# Editing a minibinder against a Helicobacter bilis NYN domain protein

A methionine, hydrophobic and flexible, sits between an aspartate and an arginine on one helix of our target, the NYN domain-containing protein from Helicobacter bilis. A 67-residue minibinder lays two helices across this site. All structures and binding effects here are computed, not measured.

Target sequence: MAVKRPRVAIVFDSENNAAQTRQRITTSMERVLRHGNVVLKAAFGFASKRLQQTYREYGITNYSRNGRIDTQKNIADMRICKYAKEHYREFDCLVIVSDDNDFTPLLTFLKEKGKRVVVYGTQKVGRMLLCESNEYYELRKVCQ

Starting binder: SLEKLIKKVEKYMEMHYKAYEKYEQRVKEGSDGSVSKEDYEDLKEFAEFMIKKYNKYRKKYKELKAQ

Each mutant is made from, and compared with, the template: the best design so far, initially the starting binder. Residues belong to the binder unless marked as the target's.

## Arg26 to Ile, Glu29 to Asp

Problem: Arg26 forms a salt bridge with target Asp77 and hydrogen-bonds to the backbone of target Lys73 and Asn74. Glu29 pairs with target Lys73. Is this mutant predicted to bind more tightly than the template?

Solution: No, far more weakly, and it cannot be placed reliably. Isoleucine offers neither arginine's charge nor its hydrogen bonds, a likely cause, though the shorter Asp29 may contribute.

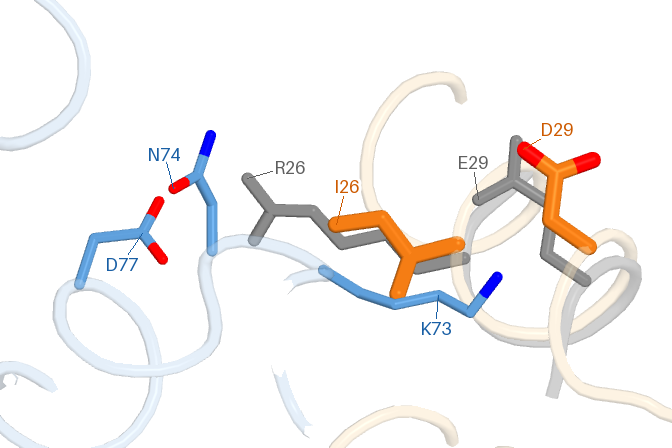
Arg26 to Ile and Glu29 to Asp on the template's pose, with old side chains gray, new ones orange, and target Lys73, Asn74 and Asp77 blue. Each close-up shows one of several predicted models, with close polar atoms joined by dashes; the discussion ignores those that don't recur across predictions.

## Tyr12 to Ser, Lys22 to Leu, Asp39 to Ile

Problem: Tyr12 hydrogen-bonds to target Glu132, Lys22 bridges target Asp77 and Asp102, and Asp39 pairs with target Arg79. Would the binder bind better or worse?

Solution: Far worse, by prediction, with no dependable pose. Giving up polar partners across the site probably costs too much.

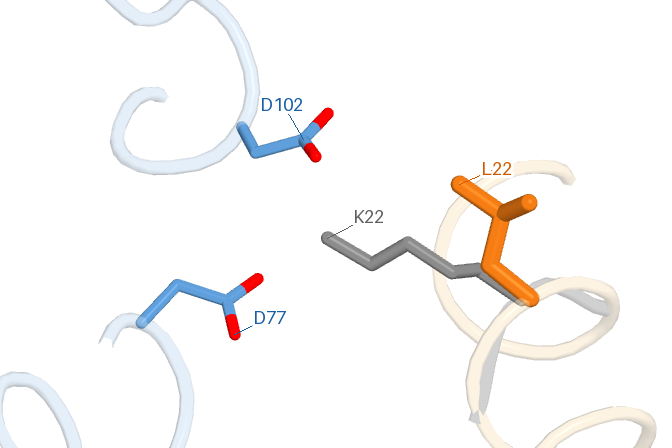
Lys22 to Leu on the template's pose, beside target Asp77 and Asp102.

## Tyr23 to Phe, Asp42 to Ser

Problem: Both old residues rest against target Met78, and Asp42 also pairs with target Lys82. What happens to affinity?

Solution: Predicted affinity falls sharply. Phe23 contacts target Met78 and Cys81, Ser42 only grazes target Lys82 and Lys85, and Phe46 leaves target Met78. The lost salt bridge and shifted packing may outweigh contacts gained elsewhere.

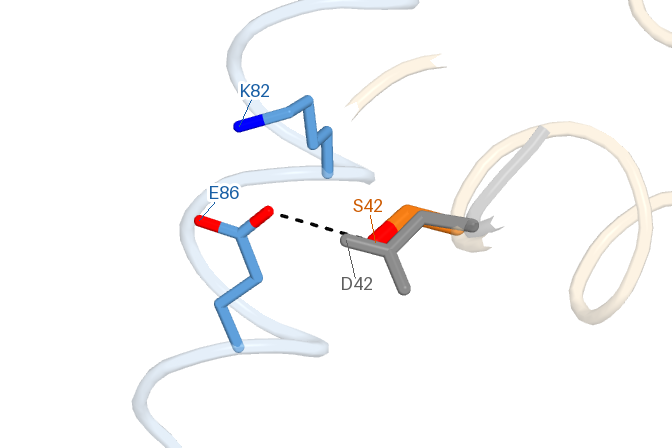
Asp42 to Ser near target Lys82 and Glu86, with the template overlaid on the mutant's pose.

## Tyr23 to Gln, Ser34 to Tyr

Problem: Tyr23 lies against target Met78, while Ser34, in the loop, brushes target Lys73. Is this mutant an improvement?

Solution: No, a large predicted regression, with the placement uncertain. Glutamine may cover methionine less well than a ring does, but the bulkier loop could also matter.

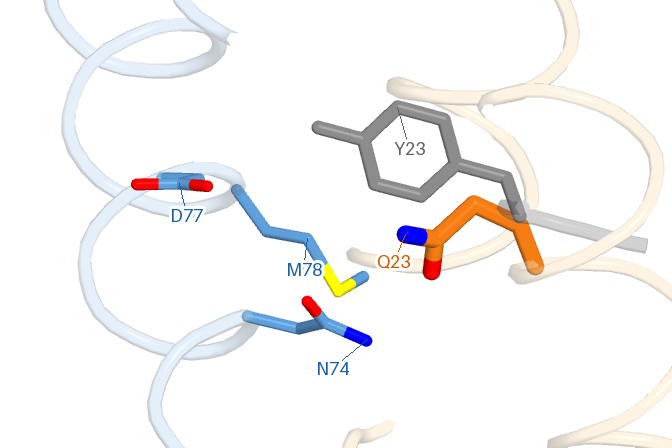
Tyr23 to Gln beside target Asn74, Asp77 and Met78.

## Asp39 to Ile, Phe49 to Glu, Met50 to Ile

Problem: On the second helix, Asp39 pairs with target Arg79, Phe49 contacts target Lys85 and Phe109, and Met50 meets target Pro105. Is binding up, down or flat?

Solution: Far down in the model, which finds no convincing arrangement. Losing a charge pair, altering hydrophobic packing, or both could be responsible.

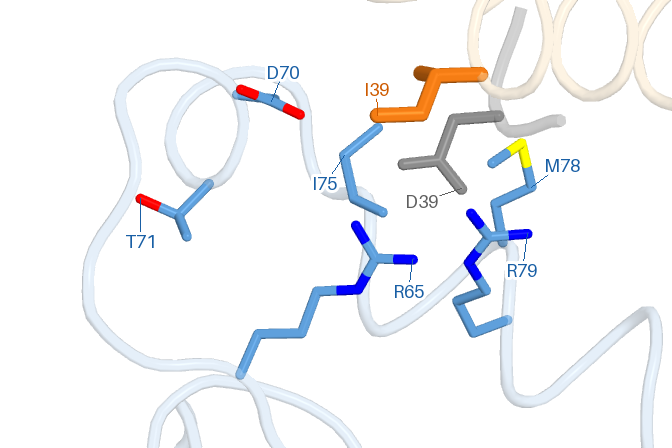
Asp39 to Ile near target Ile75, Met78 and Arg79.

## Asp39 to Asn

Problem: Asp39 touches target Ile75 besides pairing with target Arg79. Does its amide counterpart bind more tightly?

Solution: No; predicted binding is much weaker and the pose unreliable. Asparagine keeps roughly the shape but drops the charge, suggesting that the salt bridge matters.

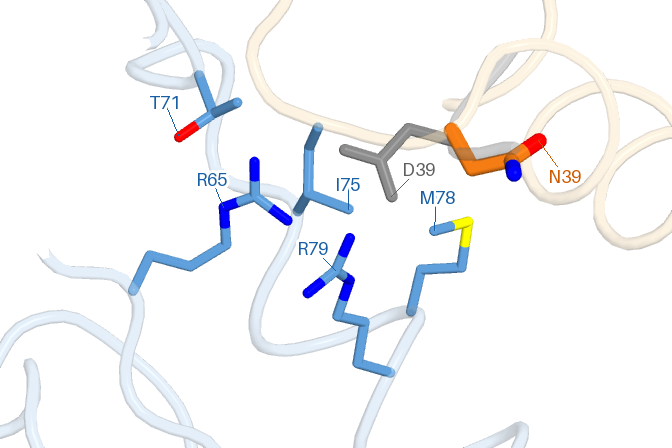
Asp39 to Asn on the template's pose, near target Ile75, Met78 and Arg79.

## His16 to Ile

Problem: His16, on the first helix, only skims target Pro105 and Thr108. Would binding be better or worse?

Solution: Much worse, the model suggests, and no clear pose emerges. Such light contacts do not explain the loss.

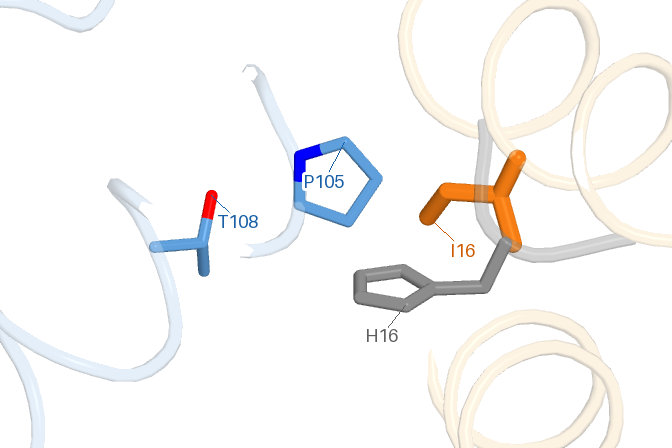
His16 to Ile beside target Pro105 and Thr108.

## Tyr23 to Phe, Asp39 to Leu, Phe46 to Tyr

Problem: Tyr23 and Phe46 both contact target Met78, and Asp39 pairs with target Arg79. What happens to affinity?

Solution: Computed affinity drops steeply, leaving no trustworthy pose. Removing the charge at position 39 may be enough, as the asparagine mutant suggests; the ring edits cannot be judged separately.

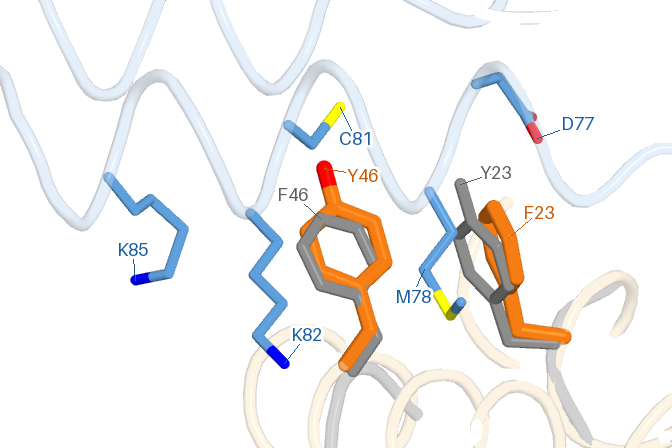
Phe46 to Tyr and Tyr23 to Phe on the template's pose, near target Met78, Cys81 and Lys85.

## Glu29 to Asp, Leu43 to Lys, Phe46 to Pro

Problem: Glu29 pairs with target Lys73, while Leu43 and Phe46 press against target Met78. Does this mutant improve binding?

Solution: No, it is a large predicted regression with no settled placement. Proline probably disrupts the second helix, and lysine brings charge to a hydrophobic contact.

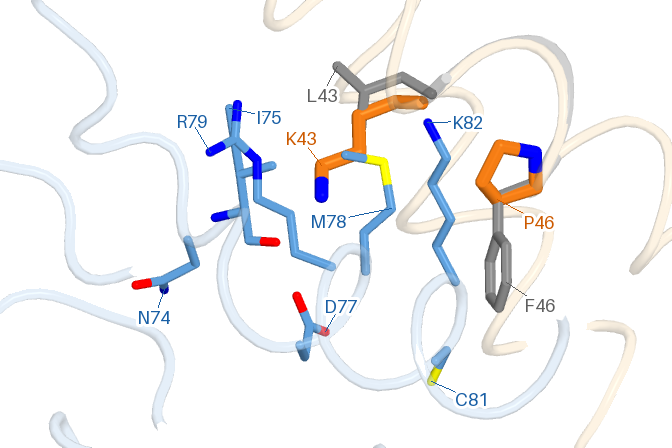
Phe46 to Pro and Leu43 to Lys on the template's pose, near target Ile75, Met78 and Cys81.

## Arg26 to Asp, Val35 to Arg, Lys56 to Tyr

Problem: Arg26 and Lys56 pair with target Asp77 and Glu112, respectively, and loop residue Val35 touches target Lys73. Up, down or flat?

Solution: Predicted binding is sharply down, and the pose is in doubt. Plausibly, both salt bridges vanish while like charges confront target Asp77 and Lys73.

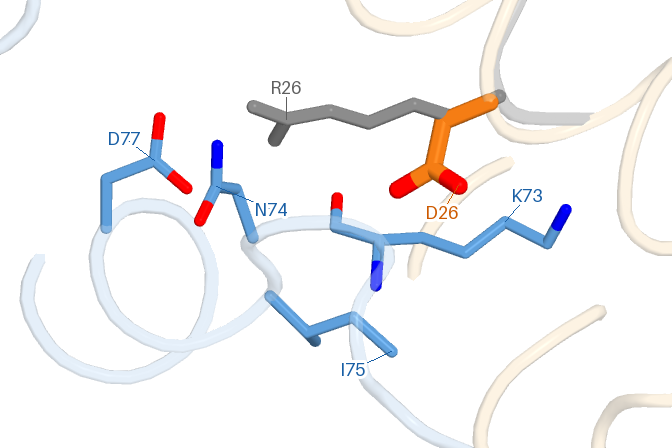
Arg26 to Asp on the template's pose, near target Lys73, Asn74 and Asp77.

## Tyr12 to Arg, Met15 to Ala

Problem: On the first helix, Tyr12 contacts target Thr108 and hydrogen-bonds to target Glu132. Met15 lies on target Thr104 and Pro105. Does this mutant bind more tightly?

Solution: Yes, it is predicted to, and it becomes the template. Arg12 forms a salt bridge with target Glu132, despite the like charge of target Lys111 nearby. Ala15 keeps both partners, and His16 now settles against target Pro105 and Thr108. Either the charge pair or a closer fit could explain the gain.

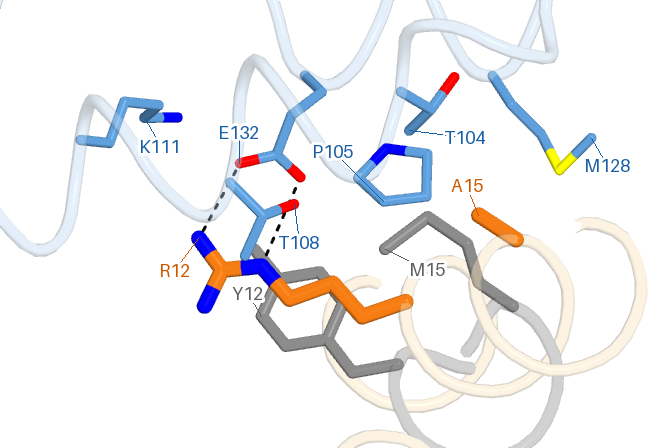
Tyr12 to Arg and Met15 to Ala near target Pro105, Thr108, Lys111 and Glu132.

## Asp42 to Glu

Problem: Asp42 touches target Met78 and pairs with target Lys82. Would a longer acid bind better or worse?

Solution: Neither; predicted binding is similar, so the template stays. Glu42 keeps the same contacts, suggesting that either length fits.

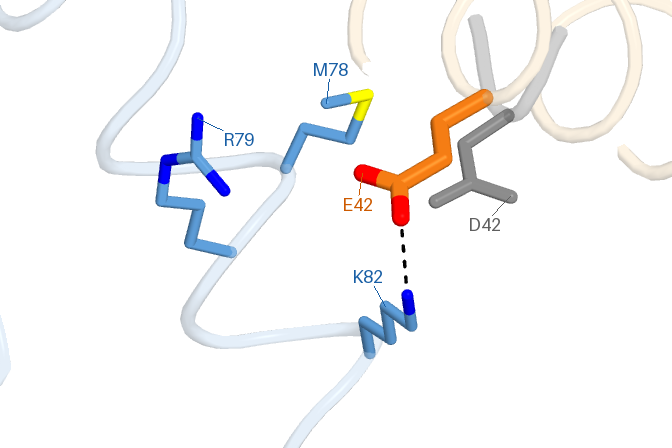
Asp42 to Glu beside target Met78, Arg79 and Lys82.

## Phe49 to Tyr

Problem: In this template, Phe49 only brushes target Phe109. What happens to affinity when it gains a hydroxyl?

Solution: Predicted affinity rises, and the edit is carried forward. Tyr49 touches the same residue just as lightly, so the contacts leave the gain unexplained.

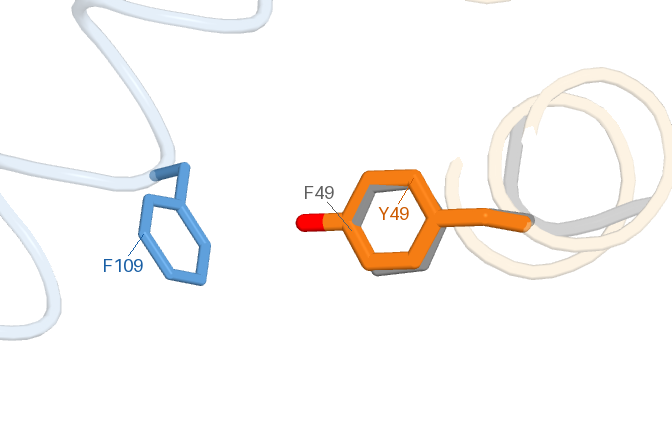
Phe49 to Tyr beside target Phe109.

## Lys22 to Ala, Asp42 to Glu, Glu45 to Ala

Problem: Lys22 bridges target Asp77 and Asp102, Asp42 pairs with target Lys82, and Glu45 has no lasting partner. Is this an improvement?

Solution: No, a large predicted regression. Neither alanine holds a contact, and Glu38 loses target Lys82, although Glu42 pairs with target Arg79 and Lys82. Since Asp42 to Glu alone changes little, losing Lys22 is the likeliest cause.

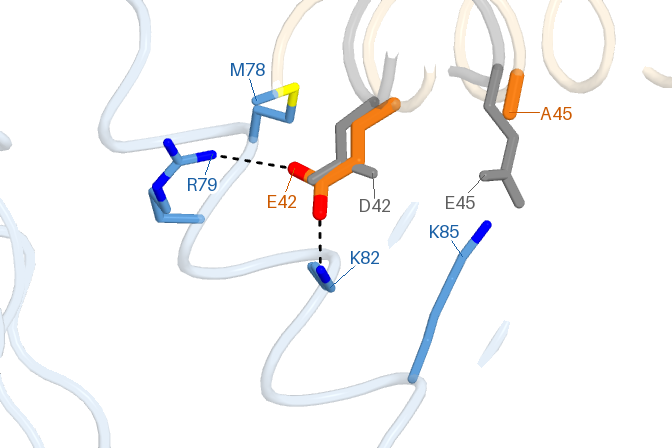
Asp42 to Glu and Glu45 to Ala near target Arg79, Lys82 and Lys85.

## Lys11 to Arg, Leu43 to Ala, Phe46 to Leu

Problem: Lys11 contacts target Cys131, Leu43 meets target Ile75 and Met78, and Phe46 covers target Met78, Cys81 and Lys82. Up, down or flat?

Solution: Up, by prediction, and all three edits join the template. Arg11 keeps target Cys131, Leu46 rests on target Met78, and Ala43 hardly reaches it. Tyr23 gains a hydrogen bond to target Asp77. Smaller side chains may let the helices seat differently, but no edit can be credited alone.

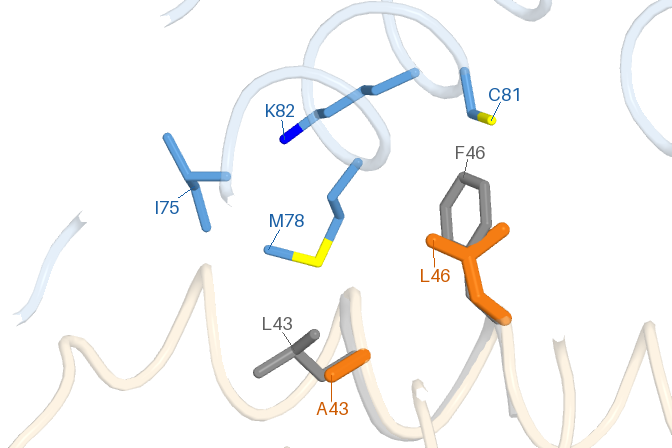
Phe46 to Leu and Leu43 to Ala near target Ile75, Met78, Cys81 and Lys82.

## Arg12 to Lys, Asp42 to Ser

Problem: Arg12 pairs with target Glu132, and Asp42 with target Lys82. Does this mutant bind more tightly?

Solution: No; modelled binding is weaker. Lys12 still touches target Thr108 and Ser42 target Met78, but both salt bridges disappear, which probably explains the decline. Arg11 and Glu14 also lose target Cys131 and Met128, respectively.

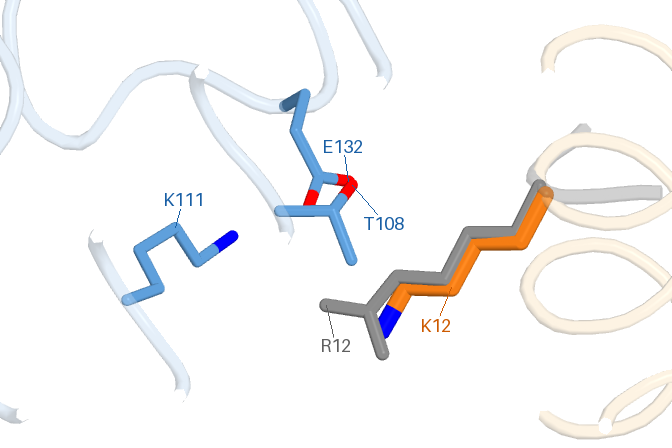
Arg12 to Lys beside target Thr108, Lys111 and Glu132.

## Arg11 to Tyr, Glu45 to Lys

Problem: Arg11 contacts target Cys131, and Glu45 now pairs with target Lys85. Would binding be better or worse?

Solution: Neither; it is expected to be similar, and the template stays. Tyr11 reaches target Met128 as well as Cys131, while Lys45 finds no stable partner. Added packing may offset the lost salt bridge, or both may matter little.

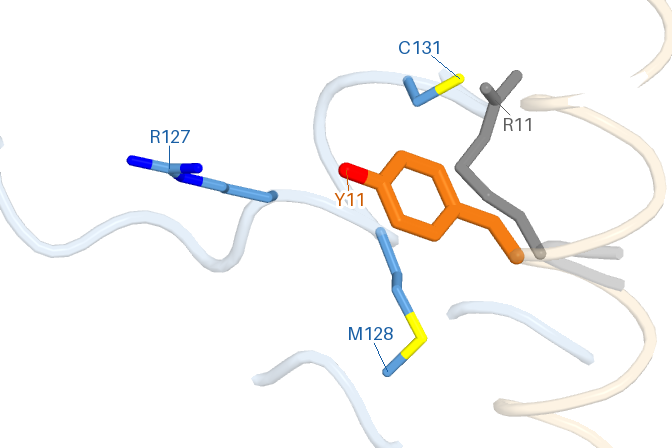
Arg11 to Tyr beside target Arg127, Met128 and Cys131.

## What this target wants from a binder

The best design carries Lys11 to Arg, Tyr12 to Arg, Met15 to Ala, Leu43 to Ala, Phe46 to Leu and Phe49 to Tyr. It is predicted to bind far better than the start, with a confidently modelled interface.

Final binder: SLEKLIKKVERRMEAHYKAYEKYEQRVKEGSDGSVSKEDYEDAKELAEYMIKKYNKYRKKYKELKAQ

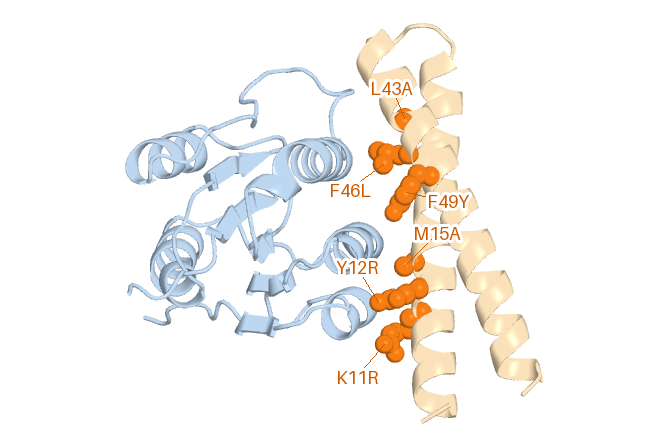
The final complex, with the target pale blue, the binder pale orange and side chains that differ from the start as orange spheres.

The predictions favor matched charges around target Met78. The first helix supplies bases: Lys22 and Arg26 for target Asp77, Lys22 also for target Asp102, and Arg12 for target Glu132. The second supplies acids: Asp39 for target Arg79, and Asp or Glu at 42 for target Lys82. Only at position 39 is charge removal tested alone. Farther along, Lys53, Lys56 and Tyr57 engage target Glu112.

For packing, the predictions favor Tyr23 and Leu46 against target Met78, His16 and Met50 against target Pro105, and combinations with alanine at 15 and 43. Tyrosine is preferred at 49 for unclear reasons. They argue against neutralizing Asp39 or placing isoleucine at 16 and, less directly, against stripping the first helix's salt bridges or putting lysine at 43 and proline at 46.